# Designing a minibinder against a Eubacteriales transposase

The target is a Eubacteriales protein annotated as "Transposase and inactivated derivatives", possibly a single domain of it.

Target sequence: MKRKRNFKEQLIQEAQEVGNTLSVARRHGVSPKTLYRWIQDCKHKAWEETAADAKKVTAYIPSPQEFRKMEKENNTLKKLLGEKDLEIAILRDLVKKTRPGFLTE

Starting binder: GGEDLEEEIFIGKKQLKSSFIERIELMLELVELNKDSNDHYDEYVEIYISLQDLKDEIKHMPVEDVSEDIDDEIEELKDALMKLIKDSQ

A model of the two together, with the target as the first chain:
Amino acid sequence: MKRKRNFKEQLIQEAQEVGNTLSVARRHGVSPKTLYRWIQDCKHKAWEETAADAKKVTAYIPSPQEFRKMEKENNTLKKLLGEKDLEIAILRDLVKKTRPGFLTE
Amino acid sequence: GGEDLEEEIFIGKKQLKSSFIERIELMLELVELNKDSNDHYDEYVEIYISLQDLKDEIKHMPVEDVSEDIDDEIEELKDALMKLIKDSQ
């Protein structure tokens, strides 16, 4: 069965009223990232539903400038994650070399 | 469209936060392994406290606030720890 639509709308409303997305998500067993995404989708849909608004766009689409900014941020994140994975591997190796007697107990 | 990219960025920041915490935990382990057997004990304790404070700050940080500036702070403490380990040999 598909996900409950009233549940999604209920959590969005509660998060907006309480002002603390993390606490609402945890209370209802939903990941904070999922609830945050639902709230952002809701903001974009409300913007689109302003039917008399001359600035109406056809769908949720960031501007070209916003999209390029997000792409640069995402590319930077991917680079950082790769670098930190290597640093973690190096630190793990150093810890292992420092405590071979610890592992044997 | 743009919501897929937003989700990817959020997941990336969540992964980066976890990687920051893991790096700090490894450095805390290095401190424990080295502090008891040398003349630099007080210096190891200072680094330990700084690492614990930074780890707690990161743990309570919203995913959206995770940034490269946090990496710089971790690198400073890593450099200090590596220098102390070298000086202890």

All structures and binding outcomes described here come from computation, and none has been measured.

## Binder helix 3 and the ends of helix 1

Q: What does the first step do with the binder replacements E7→D in helix 1 and E68→R and D71→N in helix 3?

A: The combination is expected to hurt, so the starting binder remains the parent sequence. Position 68 loses its contact with target L80, and neutral N71 gives up a salt bridge to target K84. Position 7 has no lasting contact either way. The binder shifts and its K78 pairs with target E87, but such gains apparently fail to cover the losses.

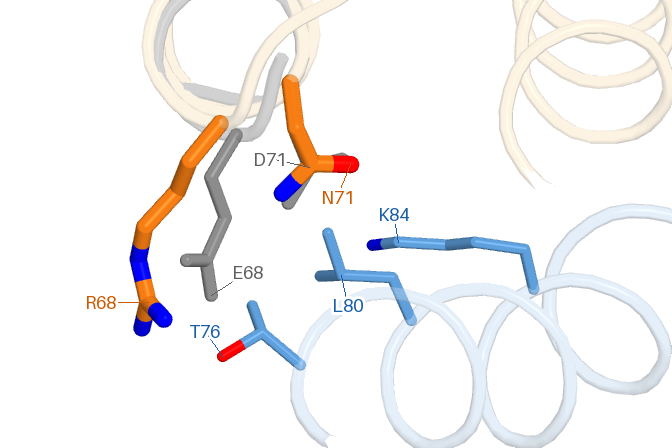
Binder D71→N and E68→R, with old side chains gray, new ones orange, and target T76, L80 and K84 blue. Dashes in these pictures mark polar contacts in a single prediction; the description keeps to bonds found in a majority of the models.

Q: How does the binder fare with L5→I, F10→M and K13→P, all in helix 1?

A: It ranks far lower, and no reliable complex is predicted. In the parent sequence, L5 nestles against target F67, M70, E71 and N74, K13 forms a salt bridge with target E73, and F10 has no stable partner. Proline lacks the backbone NH that a helix needs, making it the likeliest culprit, though this step cannot separate the replacements.

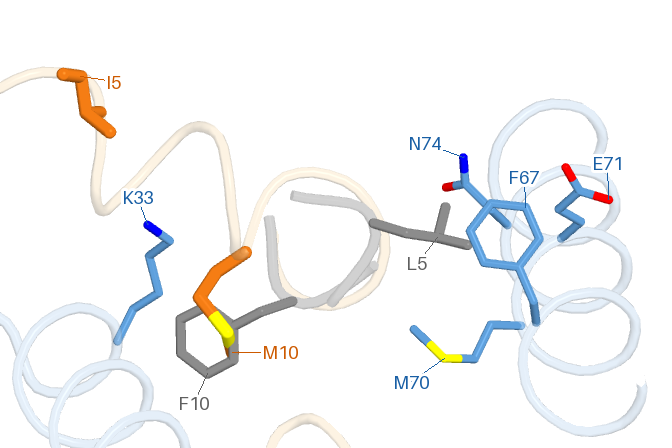
Binder L5→I and F10→M, shown with target K33, F67, M70, E71 and N74.

Q: What about I9→M, F10→M and E29→I along the same helix?

A: Predicted affinity is lower. M9 still meets target M70, E73 and N74 but misses L77, while position 10 stays out of the interface. I29 keeps target V95 and adds F102, yet cannot form the glutamate's salt bridge to target R99. Either loss may contribute.

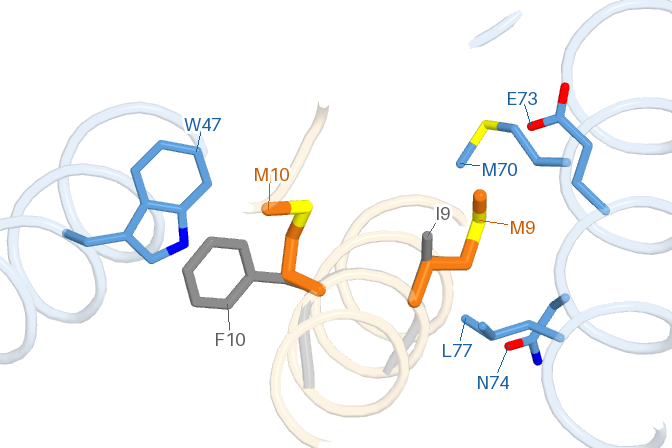
Binder I9→M and F10→M, with target W47, M70, E73, N74 and L77.

## The middle of the interface and its flanks

Q: What follows from Q15→W and L16→Q in helix 1, together with D71→E?

A: These are expected to reduce affinity sharply, and the binder cannot be placed with confidence. In the parent sequence, Q15 touches target L81, L16 covers target L80 and L81, and D71 pairs with target K84. A polar glutamine plausibly suits those leucines poorly, although the bulky tryptophan or the longer acid could also interfere.

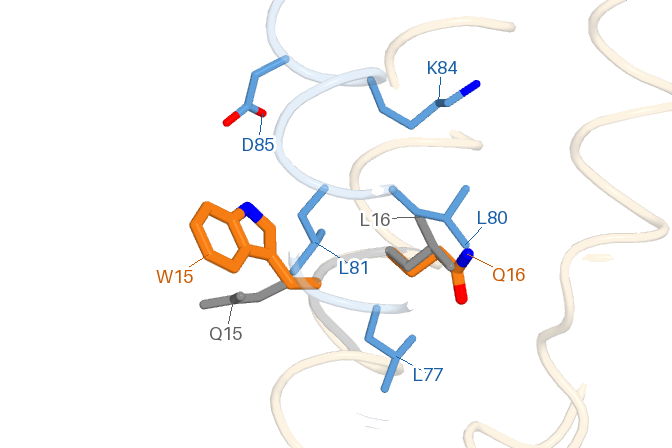
Binder L16→Q and Q15→W beside target L77, L80, L81, K84 and D85.

Q: What happens with S19→K alone, midway along helix 1?

A: It is expected to enhance affinity, and this variant becomes the parent sequence. Serine only grazes target K84 and I88. Lysine lies against target L81, K84, D85 and I88 and forms a salt bridge with D85. Its long hydrocarbon stem and charged tip seem well matched to an acid flanked by hydrophobic residues. The binder shifts, and its Q15 leaves target L81.

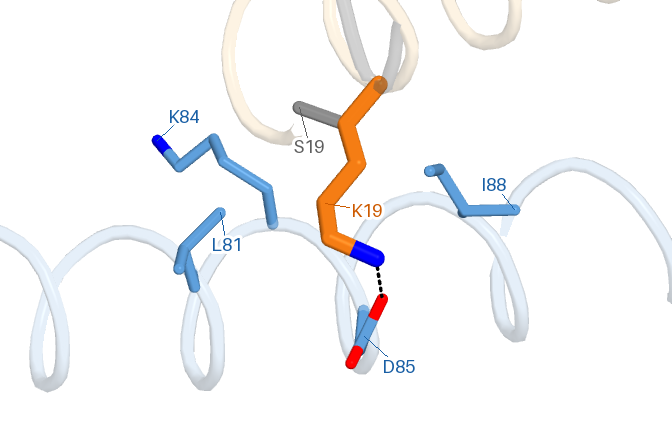
Binder S19→K with target L81, K84, D85 and I88.

Q: With K19 in place, how do E8→D and L33→N in helix 1 and E75→R in helix 3 perform?

A: The variant ranks far lower, with no trustworthy complex to inspect. In the parent sequence, E8 hydrogen-bonds to target N74 and pairs with target K78, while L33 rests on target T98 and R99. Shortening the former or making the latter polar could weaken those contacts. R75 might relieve repulsion from target E87, but any such benefit does not rescue the set.

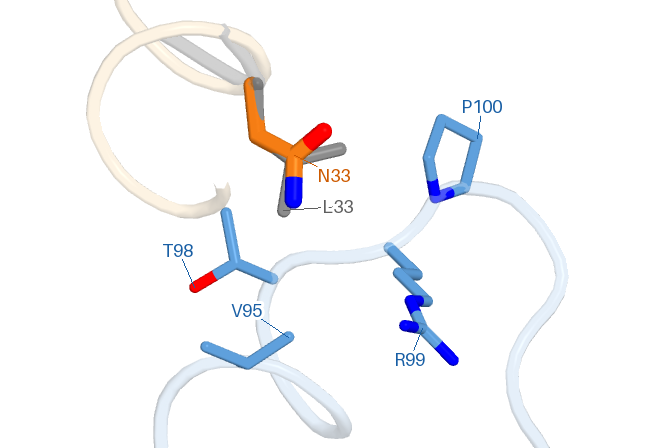
Binder L33→N near target V95, T98, R99 and P100.

Q: Where do L16→D and L33→Y lead, combined with E64→T in a loop?

A: Predicted affinity is much lower, and the binding geometry is uncertain. L16 in the parent sequence sits among target L77, L80 and L81, where burying a charge should be costly. That reading agrees with the earlier step containing L16→Q. However, tyrosine also replaces the leucine facing target T98 and R99, so the cause is not isolated. E64 has no regular contact to lose.

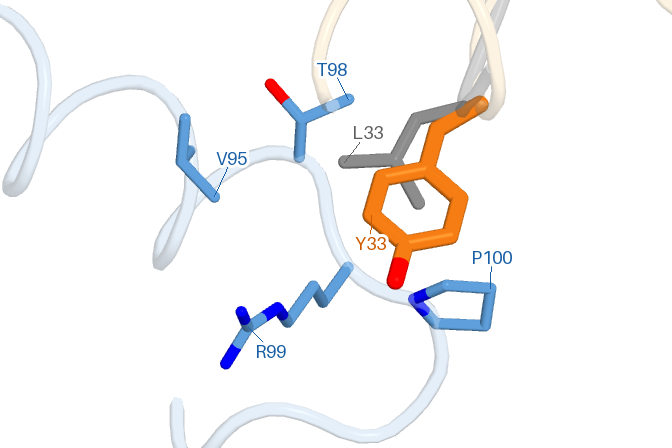
Binder L33→Y near target V95, T98, R99 and P100.

Q: What is the effect of L26→W by itself in helix 1?

A: It is expected to hurt considerably. Leucine fits against target I88, L91 and R92, whereas tryptophan trades I88 for V95. The binder moves, breaking its E22 salt bridge to target R92 and its L16 contact with target L77. The large ring probably cannot fit without displacing the helix.

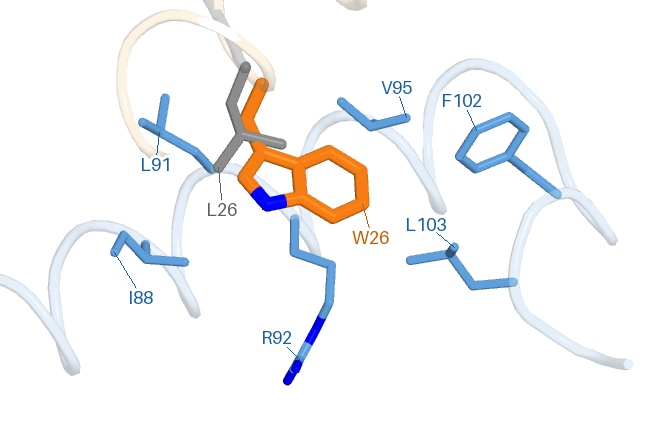
Binder L26→W among target I88, L91, R92, V95, F102 and L103.

Q: How does K19→H compare with the parent sequence?

A: It ranks far lower, so lysine stays. Histidine touches the same target residues, but a hydrogen bond replaces the salt bridge to target D85. Other contacts come and go as the binder shifts. Since serine is neutral and histidine mostly so, the comparison suggests that this site favors a positive charge with enough reach.

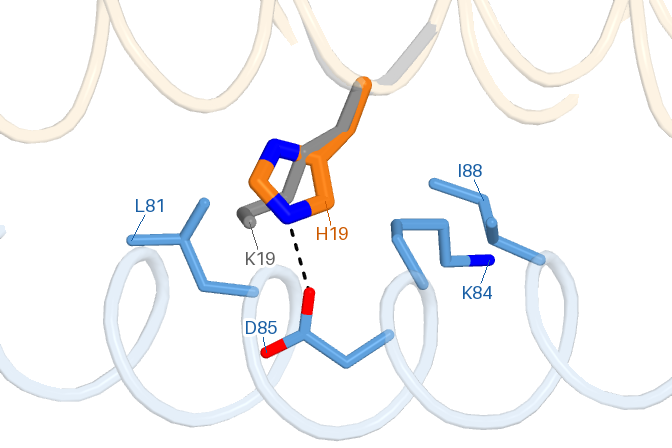
Binder K19→H with target L81, K84, D85 and I88.

## The loop before helix 3 and the face of helix 1

Q: What does the loop replacement E64→S do?

A: Predicted affinity is about the same, and the parent sequence is kept. Although the modelled binder shifts, neither side chain makes lasting contact with the target.

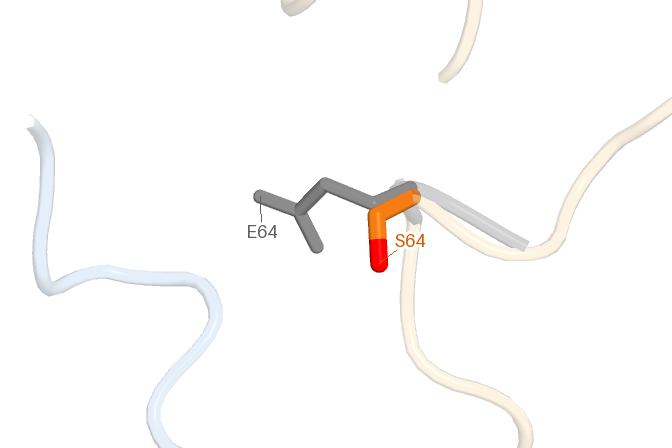
Binder E64→S, with no target residue near enough to draw.

Q: And if E64→S comes with G12→N and R23→S in helix 1?

A: This step ranks higher, and all three replacements enter the parent sequence. Where glycine hardly reaches target L77 and L81, N12 rests on both and hydrogen-bonds to target N74. S23 gives up arginine's packing and its salt bridge to target E87, but also removes a positive charge beside target K84. In the shifted complex, binder I9 gains target L77 as binder L16 loses it. E64→S alone changes little, so the benefit probably comes from position 12, position 23 or both.

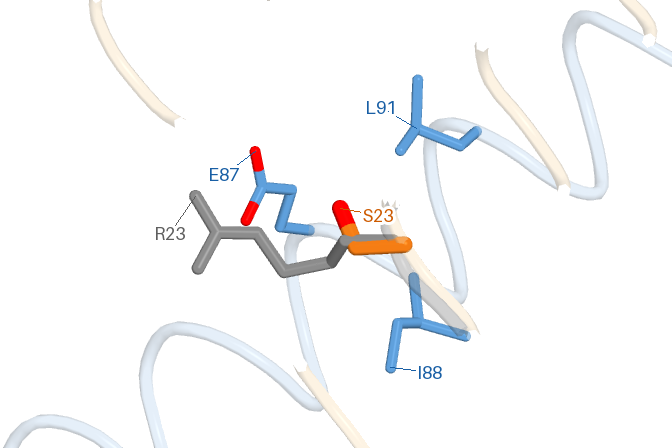
Binder R23→S opposite target E87, I88 and L91.

## The charged edges of the interface

Q: What comes of M61→L in the loop, with D71→Y and I74→V in helix 3?

A: The ranking hardly moves, and none is adopted. Y71 loses the salt bridge to target K84 but lies against L80 and K84 and hydrogen-bonds to target E83. Position 61 remains without a partner, and position 74 only brushes target K84 either way.

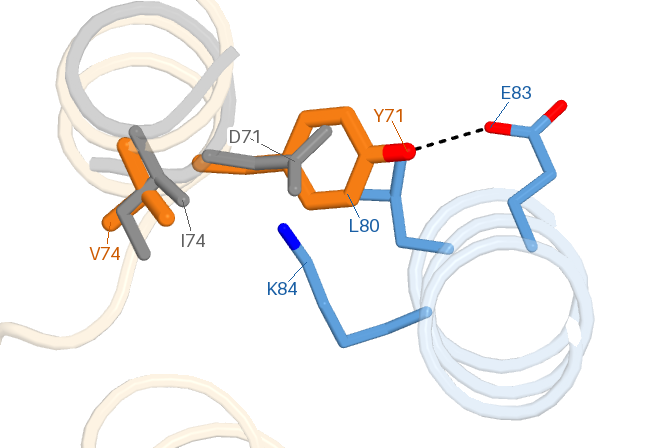
Binder D71→Y and I74→V with target L80, E83 and K84.

Q: What does D71→Y do on its own?

A: It is expected to leave affinity roughly unchanged, so D71 stays. Aspartate attracts target K84 but sits near the target acids E83 and E87. Tyrosine hydrogen-bonds to both acids and gives up the salt bridge, an exchange that appears to balance out.

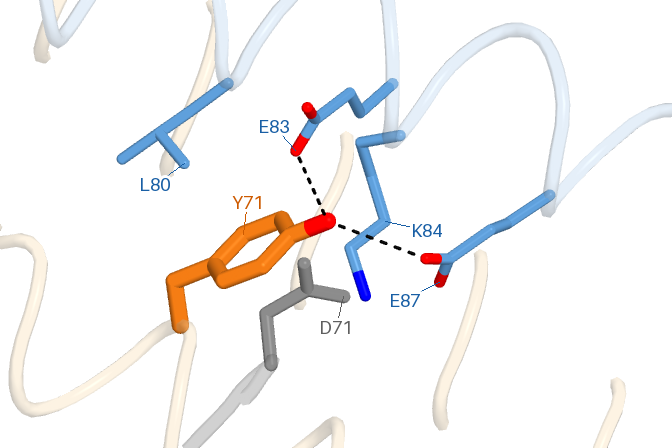
Binder D71→Y with target L80, E83, K84 and E87.

Q: Back in helix 1, how does E8→Q fare?

A: It ranks about level with the parent sequence and is not kept. Glutamine preserves the hydrogen bond to target N74 while losing the packing there and the salt bridge to target K78. That particular charge pair therefore seems to add little.

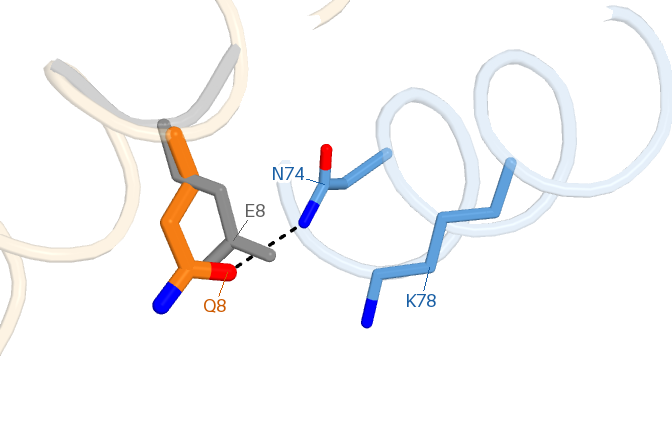
Binder E8→Q beside target N74 and K78.

Q: What results from D56→E in helix 2, with D71→Y and K78→R in helix 3?

A: Predicted affinity stays much the same, and the parent sequence stands. Position 56 does not engage the target, Y71 again meets target L80, E83 and K84, and R78 maintains lysine's salt bridge to target E87. Binder E68 loses its contact with target T76.

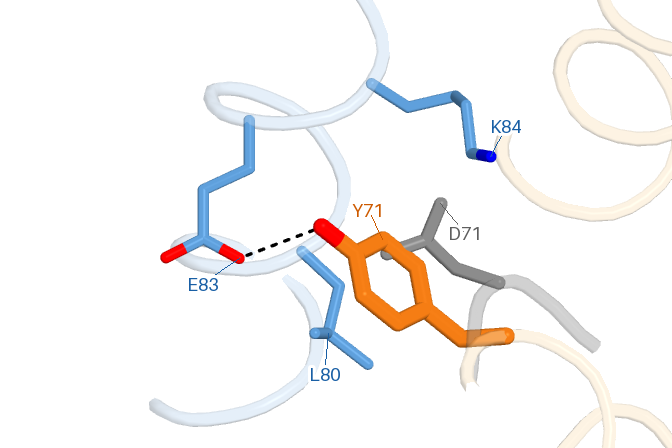
Binder D71→Y alongside target L80, E83 and K84.

Q: How does the binder respond to K78→R alone?

A: The replacement is expected neither to help nor to hurt, and lysine is retained. Both residues lean on target E87 and form a salt bridge with it, so they appear interchangeable, even though arginine approaches the like charge of target K84.

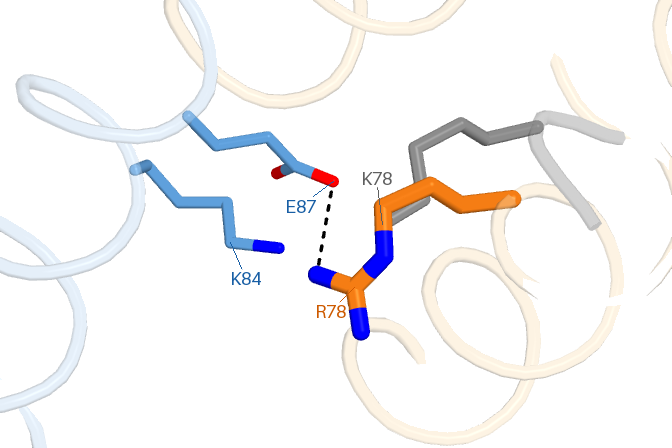
Binder K78→R with target K84 and E87.

## The whole interface

The best design carries G12→N, S19→K, R23→S and E64→S. It ranks far higher than the starting binder, and its interface is predicted with confidence.

Final binder: GGEDLEEEIFINKKQLKSKFIESIELMLELVELNKDSNDHYDEYVEIYISLQDLKDEIKHMPVSDVSEDIDDEIEELKDALMKLIKDSQ

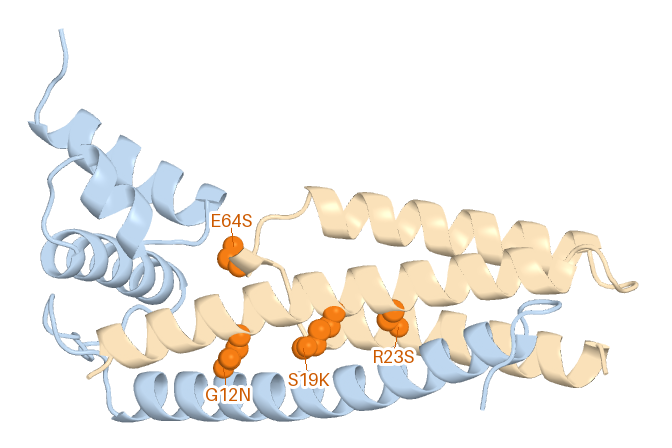
The final complex, with the target pale blue, the binder pale orange and side chains that differ from the start as orange spheres.

The predictions favor a long binder helix that lays hydrophobic side chains along the target's helical surface. Binder L5 and I9 cover the stretch from target F67 to L77, and L16 meets target L80 and L81. Farther along, binder L26, M27, L30 and L33 cover target I88 through R99.

The clearest polar preference is for lysine at binder position 19, reaching target D85. Asparagine at 12 and serine at 23 are favored together, though their separate contributions are unknown. Binder K13, E22 and E29 complement target E73, R92 and R99, respectively. Other sites are more forgiving: position 8 accepts glutamate or glutamine, 71 aspartate or tyrosine, and 78 lysine or arginine.

The predictions argue against tryptophan at 26 and histidine at 19. Less directly, because the evidence comes from combined replacements, they also discourage polar or charged residues at 16, replacing the leucine at 33, and proline within helix 1.